# Designing a minibinder for a Brucella heavy metal-binding domain-containing protein

Target sequence: MLVLTTDVLPSHIKLKEIHGIVESTYAIEISAKPLLRSIFERKRNEHDDAIELLKDSARAIGEGNVIYGLRISTAAAGFSNGTFLHMTYCGTLATCEIGEPA

Starting binder, 83 residues: NNADEFEVEAVFRSNGNTVTVYAGDDYLEAFVEDPEGELLFYMYSDVSRDERDVEEALRTLIALGVITRREAREFLRLWRRAQ

A model of the two together, with the target as the first chain:
């Protein structure tokens, strides 16, 4: 699985079929809202879980090897059991032919 | 038992932006941040501990203009040392 935030694929990745939108939401317990960089660097296990949930959503469709146009959104919410950062990953699932870069 | 944990990280500078390339045991990811820390680019790729998979992911980053060929070679050097 390849996941990209770019809306345009590089020339060696040829789009064959678009399967639709996939998304996942993952909640992280926090004391304050972190920058996305801090999530990638300090809470890598939670970030890895969010990517795995996104890949699980793609597997449920049954086809596709690339998610492109990825958007990562965050929102903080308070609940009776703590403050949580909700990370939403959203992108376009596609089947691509991946060749060698020119 | 952390003997099986594997992590490689390289940080590069590009026109005021920060480029981070990171590899774990079964993946490679990269991200670009502007000077304010805003995320400009993200890539995640499933990658085995096979040098060919790592090279393919790095060539994709080159094709996207995220890293240079020299930066890719430097990351690969660090990756090989971590094996």
């Amino acid at each position: 699985m390849l996941v990209l935030t770019t809306d345009v694929l590089p020339s060696h990745i040829k789009l064959k079929e678009i399967h639709g939108i996939v998304e996942s939401t993952y909640a992280i317990e926090i004391s304050a809202k972190p920058l996305l960089r801090s999530i990638f660097e300090r809470k890598r296990n939670e970030h890895d879980d969010a990517i795995e949930l996104l890949k699980d959503s793609a597997r449920a469709i049954g086809e596709g090897n690339v998610i492109y146009g990825l958007r990562i959104s965050t929102a903080a919410a308070g609940f009776s059991n703590g403050t949580f950062l909700h990370m939403t990953y959203c992108g376009t699932l596609a089947t691509c032919e991946i060749g060698e870069p020119a | 038992n952390n003997a099986d944990e594997f992590e490689v990280e390289a940080v590069f500078r590009s026109n005021g932006n920060t480029v981070t390339v990171y590899a774990g045991d079964d993946y490679l990811e990269a991200f670009v941040e502007d000077p304010e820390g805003e995320l400009l680019f993200y890539m995640y790729s499933d990658v085995s501990r096979d040098e060919r998979d790592v090279e393919e992911a790095l060539r994709t980053l080159i094709a996207l203009g995220v890293i240079t060929r020299r930066e890719a070679r430097e990351f690969l050097r660090l990756w090989r040392r971590a094996q």

The binder's fourth strand pairs with the target backbone at M1, V3 and T5. Its third strand faces the helical surface around target F40 and R44, and its helix lies near target P10, H12 and P101.

All structures and effects here are computed by comparing predicted interfaces, not measured. Each design is compared with the reference, the best design so far, which is initially the starting binder. Mutations are always in the binder, and target residues are labelled as such.

## Strand 4 and its neighbours

Q: Briefly, what does L39A/F41Y/Y44N/A63S do to predicted binding?

A: It impairs it greatly. N44 keeps its hydrogen bonds, but no longer packs against target V3 and K55 as the tyrosine does. Y41 loses target L4. These lost nonpolar contacts probably outweigh a new hydrogen bond from S63 to target H12.

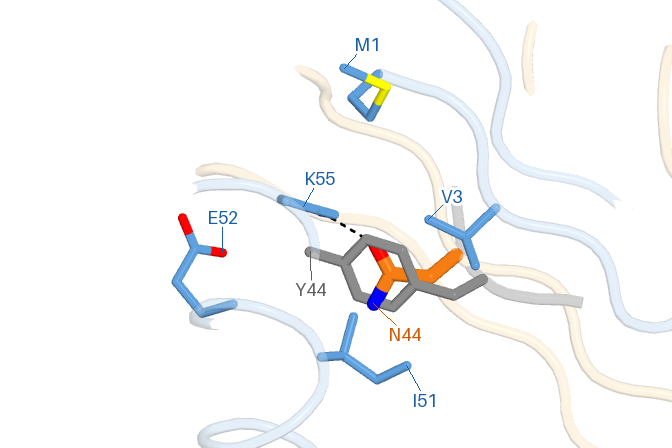
Y44N near target V3, I51 and K55, with the old side chain gray, the new one orange and target residues blue. Here and below, any dashes link polar atoms that lie close in one sampled model; the text goes by what most predictions agree on, which may be fewer bonds.

Q: Tell me if Y27R/F31W/Y44E compromises binding.

A: Yes, predicted binding is compromised. R27 gains a salt bridge to target D48, and W31 reaches target R44. However, E44 trades the tyrosine's packing for a salt bridge to target K55 and sits near the negative target E52. Charge pairing seems a poor substitute for the ring.

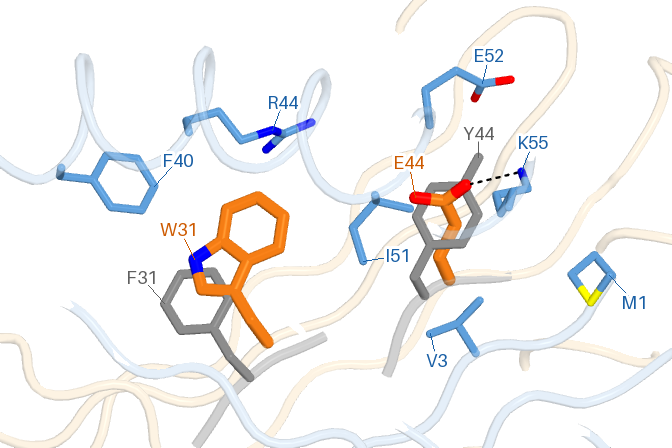
Y44E and F31W near target F40, R44, E52 and K55.

Q: Does L39V/F41Y/Y42W/R59H bind less well than the reference?

A: Yes, it is predicted to bind less well. W42 spreads onto target L70, I72 and Y89 but gives up the tyrosine's hydrogen bond to target H47. Y41 again loses target L4. Either loss could matter more than the added surface.

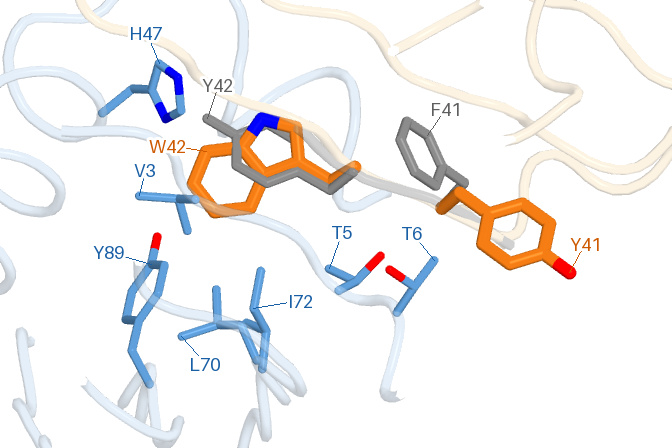
Y42W and F41Y near target T6, H47, L70 and I72.

Q: Would dropping L39V/F41T/Y44W/D46I mean missing a better binder?

A: No, predicted binding declines sharply, and no reliable complex emerges. Three mutations fall on the pairing strand. They remove the ring lying on target L4 and T6, enlarge the one on target I51, and eliminate the charge that pairs with target K55.

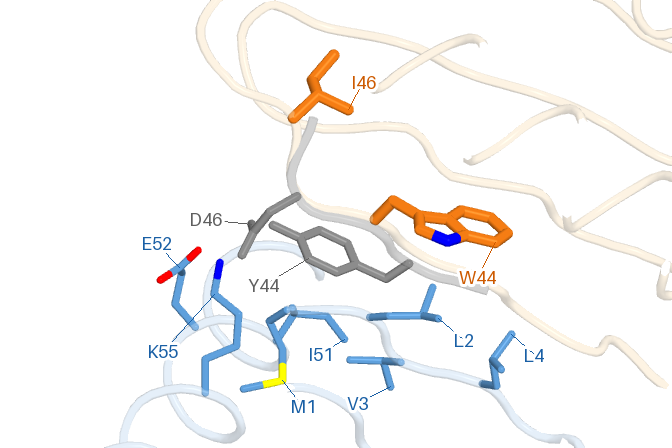
Y44W and D46I, overlaid on the reference pose, near target M1, I51 and K55.

## Across the sheet and helix

Q: Is E29D/E33A/L39R a stronger or weaker binder than the reference?

A: Weaker, in the prediction. A33 no longer reaches target R37. In the loop, R39 leaves target F40, where the leucine packs, and only grazes target H47 and I72. Less coverage of this patch may explain the decline.

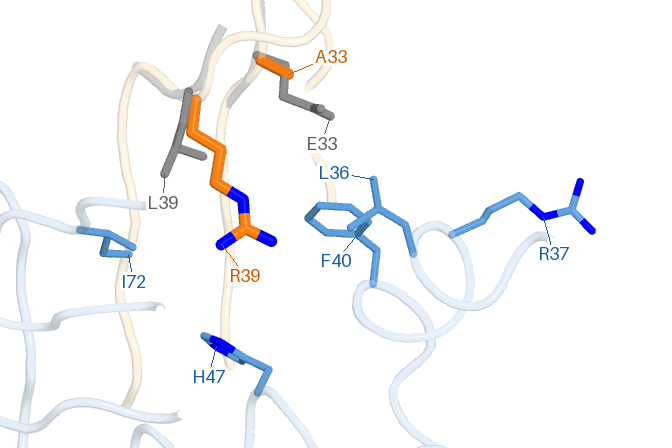
L39R and E33A near target R37, F40 and H47.

Q: Does E29L/M43D/Y44L improve binding?

A: No, it makes predicted binding much worse, leaving the pose uncertain. L29 removes a negative charge near target D48, but L44 discards the tyrosine's ring and hydroxyl. M43D puts a charge where methionine rests on target L2 and L4, which is probably costly.

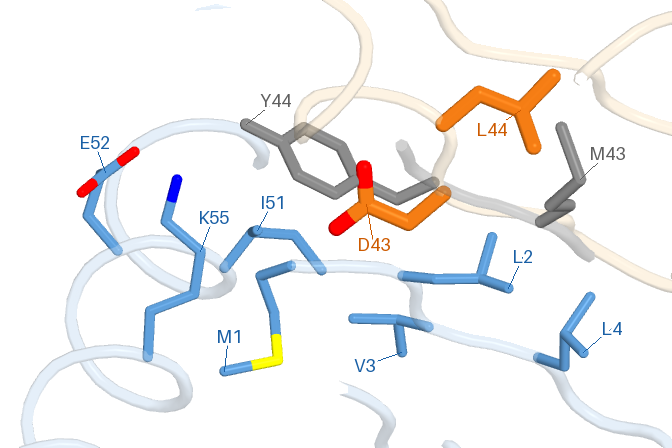
Y44L and M43D, overlaid on the reference pose, near target L2, L4 and I51.

Q: In short, how does E29R/E33R/M43F/L64P affect predicted binding?

A: It impairs it severely, with no dependable pose. Proline could distort the helix where L64 meets target P10, and R33 could repel target R37. F43 also replaces a flexible methionine with a rigid ring. These effects cannot be separated.

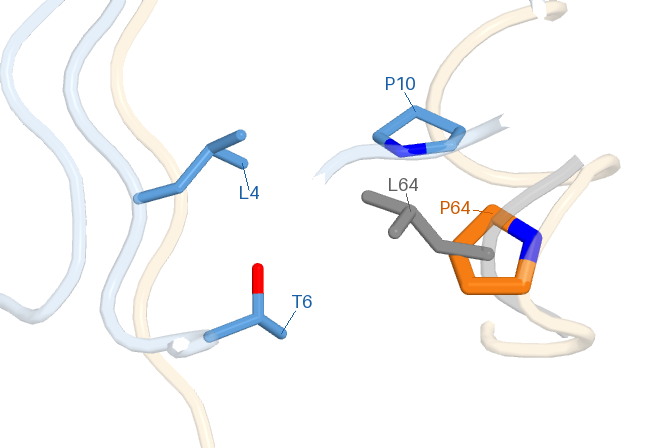
L64P, overlaid on the reference pose, near target L4, T6 and P10.

Q: Tell me whether L39E/D46N/E56Y/A63I compromises binding.

A: Yes, modelled binding falls. Y56 and I63 add packing around target H12, but the pose shifts. N46 loses the salt bridge to target K55, and E39 exchanges packing on target F40 for a hydrogen bond to target H47. The gains along the helix apparently do not compensate.

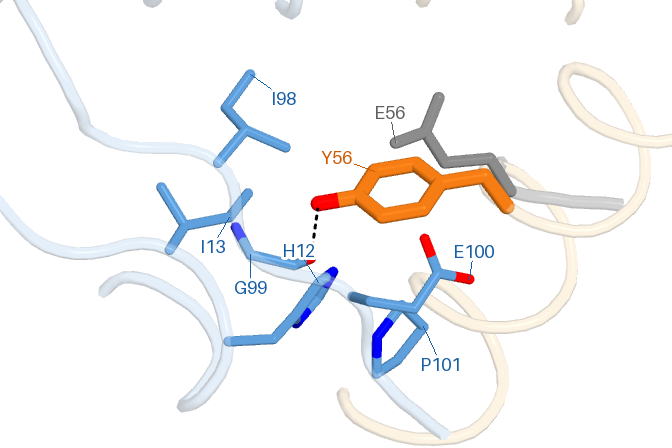
E56Y near target H12, I98, G99 and P101.

Q: Does Y22Q/E33D/M43F/D46W bind less well than the reference?

A: Yes, far less well by prediction, and its placement is unreliable. It removes the Y22 ring from target R44 and the D46 charge from target K55, while again replacing M43. Any of these could contribute.

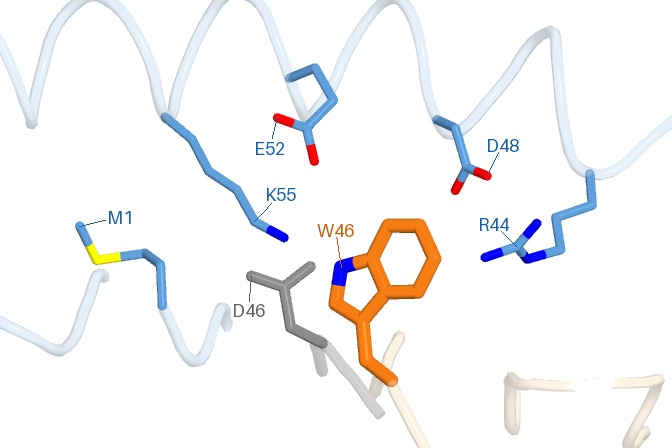
D46W with target M1, R44, D48 and K55.

## Strand 3 and the target's helical face

Q: Would skipping F31W/E33F/S45A/E55R mean missing a better binder?

A: Yes, it is predicted to bind better and becomes the reference. E33 touches target R37 but sits near the like-charged target E41. F33 removes that repulsion and packs against target L36, R37 and F40, making it the likeliest contributor, though it is not tested alone. W31 stays on target F40, while A45 and R55 make little or no contact.

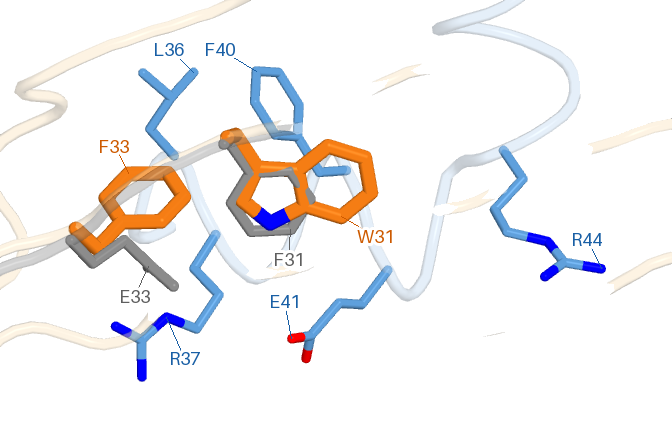
E33F and F31W near target L36, R37, F40 and E41.

Q: Is F33W/D34W/M43W/E56H stronger or weaker than the reference?

A: Much weaker, as modelled, with no convincing pose. Tryptophans at 33 and 34 may crowd the surface around target R37, and W43 may be too bulky for target L2 and L4.

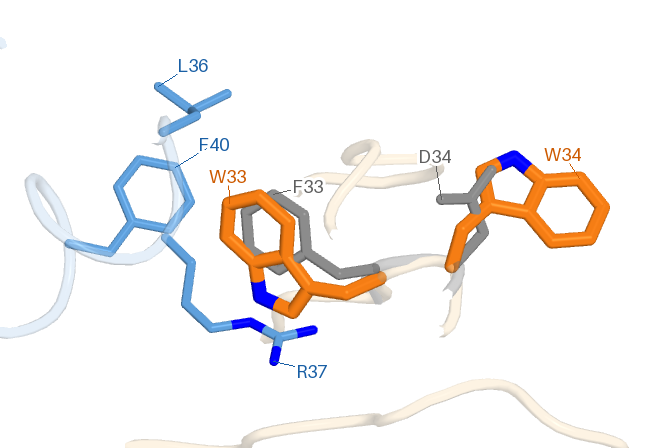
F33W and D34W, overlaid on the reference pose, near target L36, R37 and F40.

Q: Does D4G/G24S/W31F/L40G improve binding?

A: No, it is predicted to be roughly neutral, so the reference stays. F31 still covers target F40, suggesting that either ring serves here. The other three positions have little or no target contact before or after.

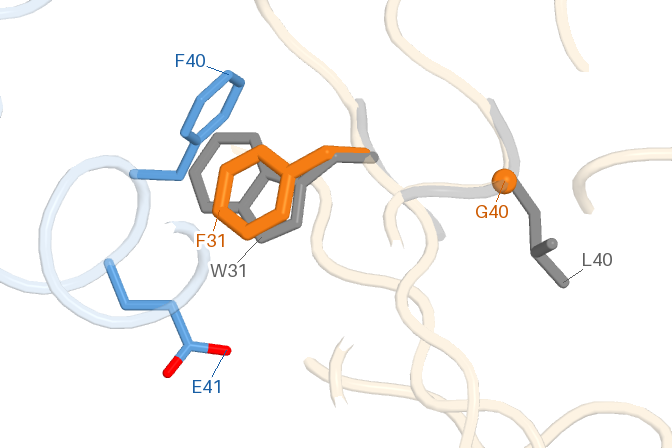
W31F and L40G, with target F40 and E41.

## The middle of strand 4

Q: Briefly, what is the predicted effect of E7P/Y27G/F41K on binding?

A: It impairs it greatly. F41 packs against target L4 and T6, whereas K41 only brushes target T5. Charged lysine seems ill suited to the ring's place. Positions 7 and 27 have little contact to lose, though proline and glycine could disturb the binder's fold.

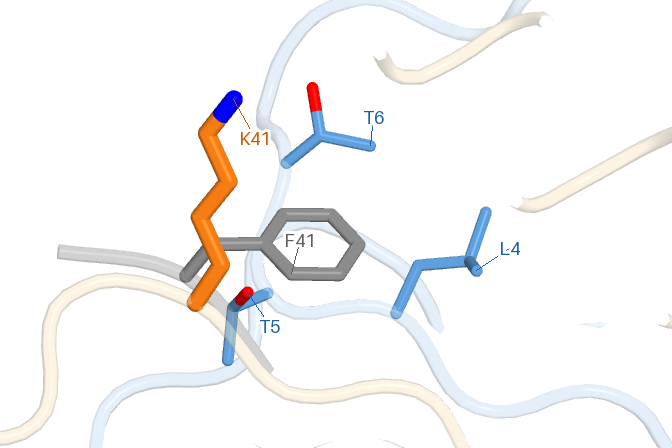
F41K near target L4, T5 and T6.

Q: Tell me if Y42R/M43K/R59L compromises binding.

A: Yes, predicted binding suffers badly, and no trustworthy pose remains. Positive charges replace two side chains that cover largely nonpolar surface, including target L2, L4, I51 and L70. Burying them would likely be costly. L59 also cannot form the arginine's salt bridge to target E100.

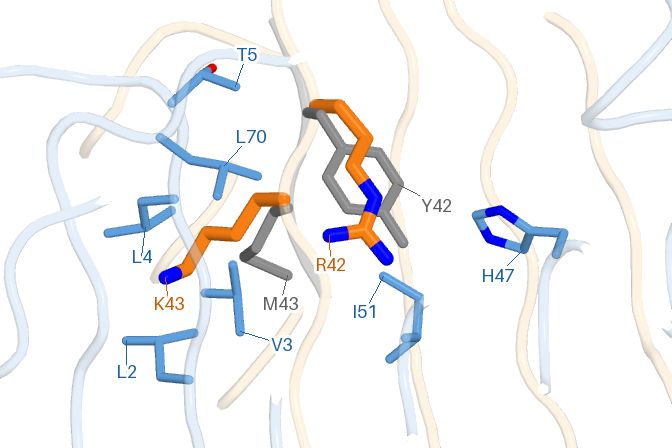
Y42R and M43K, overlaid on the reference pose, near target L2, L4, H47 and I51.

## The helix and the periphery

Q: Does D53E/E56R/T60H bind less well than the reference?

A: No, it is predicted to bind better and becomes the reference. E56 sits near the like-charged target E100, whereas R56 forms a salt bridge with it and hydrogen-bonds to the backbone of target I98. H60 keeps the threonine's hydrogen bond to target H12 and packs on target P101. Both plausibly help, while E53 makes no steady contact.

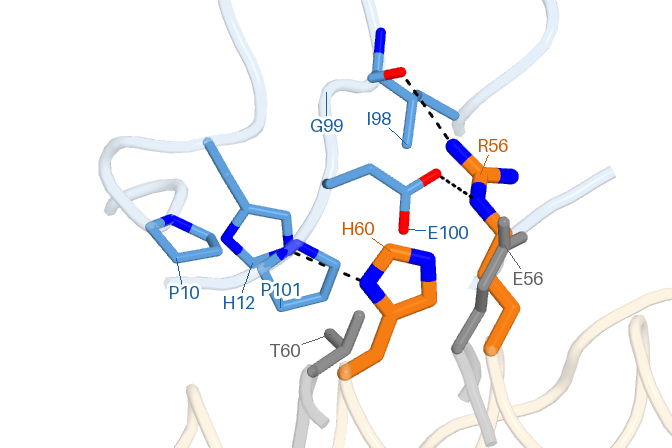
T60H and E56R near target H12, I98, E100 and P101.

Q: Would leaving out E29K/G37N/D46N/L64F mean missing a better binder?

A: No, predicted binding drops steeply. K29 gains a salt bridge to target D48 but loses the glutamate's bridge to target R44. N46 reduces the salt bridge with target K55 to a hydrogen bond. N37 and F64 add contacts, yet F41 loses target L4 and Y42 loses its hydrogen bond to target H47. Disturbance along strand 4 may be the larger effect.

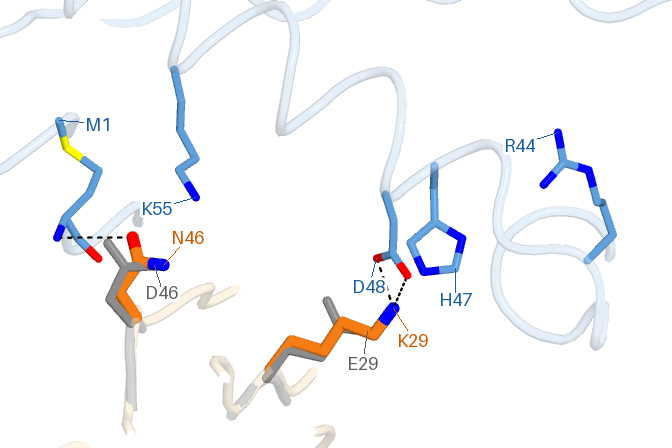
D46N and E29K near target R44, H47, D48 and K55.

Q: Is V11T/S14R/N15D a stronger or weaker binder than the reference?

A: Weaker, according to the prediction. These positions, in strand 1 and the following loop, make no steady target contact before or after. The small shifts elsewhere do not explain the result.

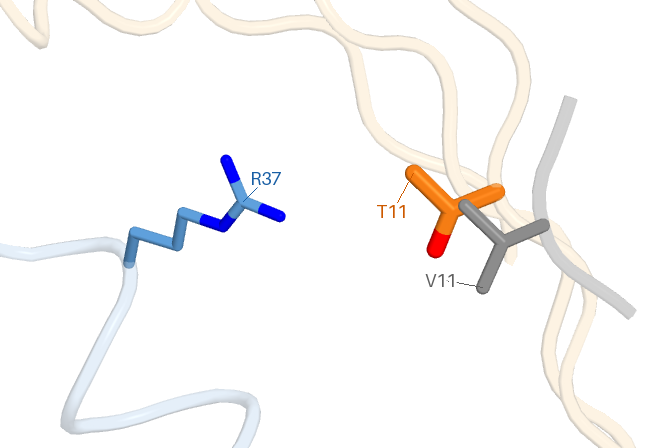
V11T, with target R37.

## What the target wants

The best design carries F31W/E33F/S45A/E55R and D53E/E56R/T60H, and is predicted to bind far better than the starting binder.

Final sequence: NNADEFEVEAVFRSNGNTVTVYAGDDYLEAWVFDPEGELLFYMYADVSRDEREVRRALRHLIALGVITRREAREFLRLWRRAQ

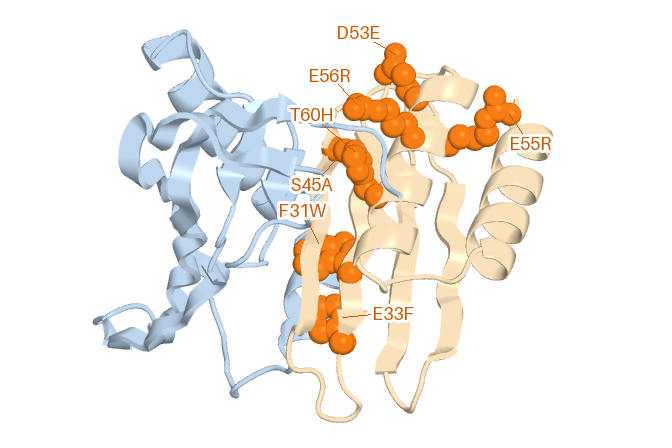
The final complex, with the target pale blue, the binder pale orange and side chains that differ from the start as orange spheres.

Mutations always come in groups, so preferences at single positions are inferences. The predictions favor keeping strand 4 paired with the target, with its key side chains intact. F41 and M43 supply nonpolar cover for target L2, L4 and T6. Y42 and Y44 pack on target I51 and hydrogen-bond to target H47 and K55, respectively, while the acidic D46 pairs with target K55.

Beside this strand, they favor aromatic rings against target F40: phenylalanine or tryptophan at 31, and phenylalanine at 33. On the helix, they favor arginines at 56 and 59 facing target E100, histidine at 60 bonding to target H12, and L64 against target P10.

The predictions argue against charges at 41 through 44, extra bulk at 43, losing the acid at 46, and probably proline in the helix. Added contacts elsewhere do not rescue any design that gives up these strand 4 side chains.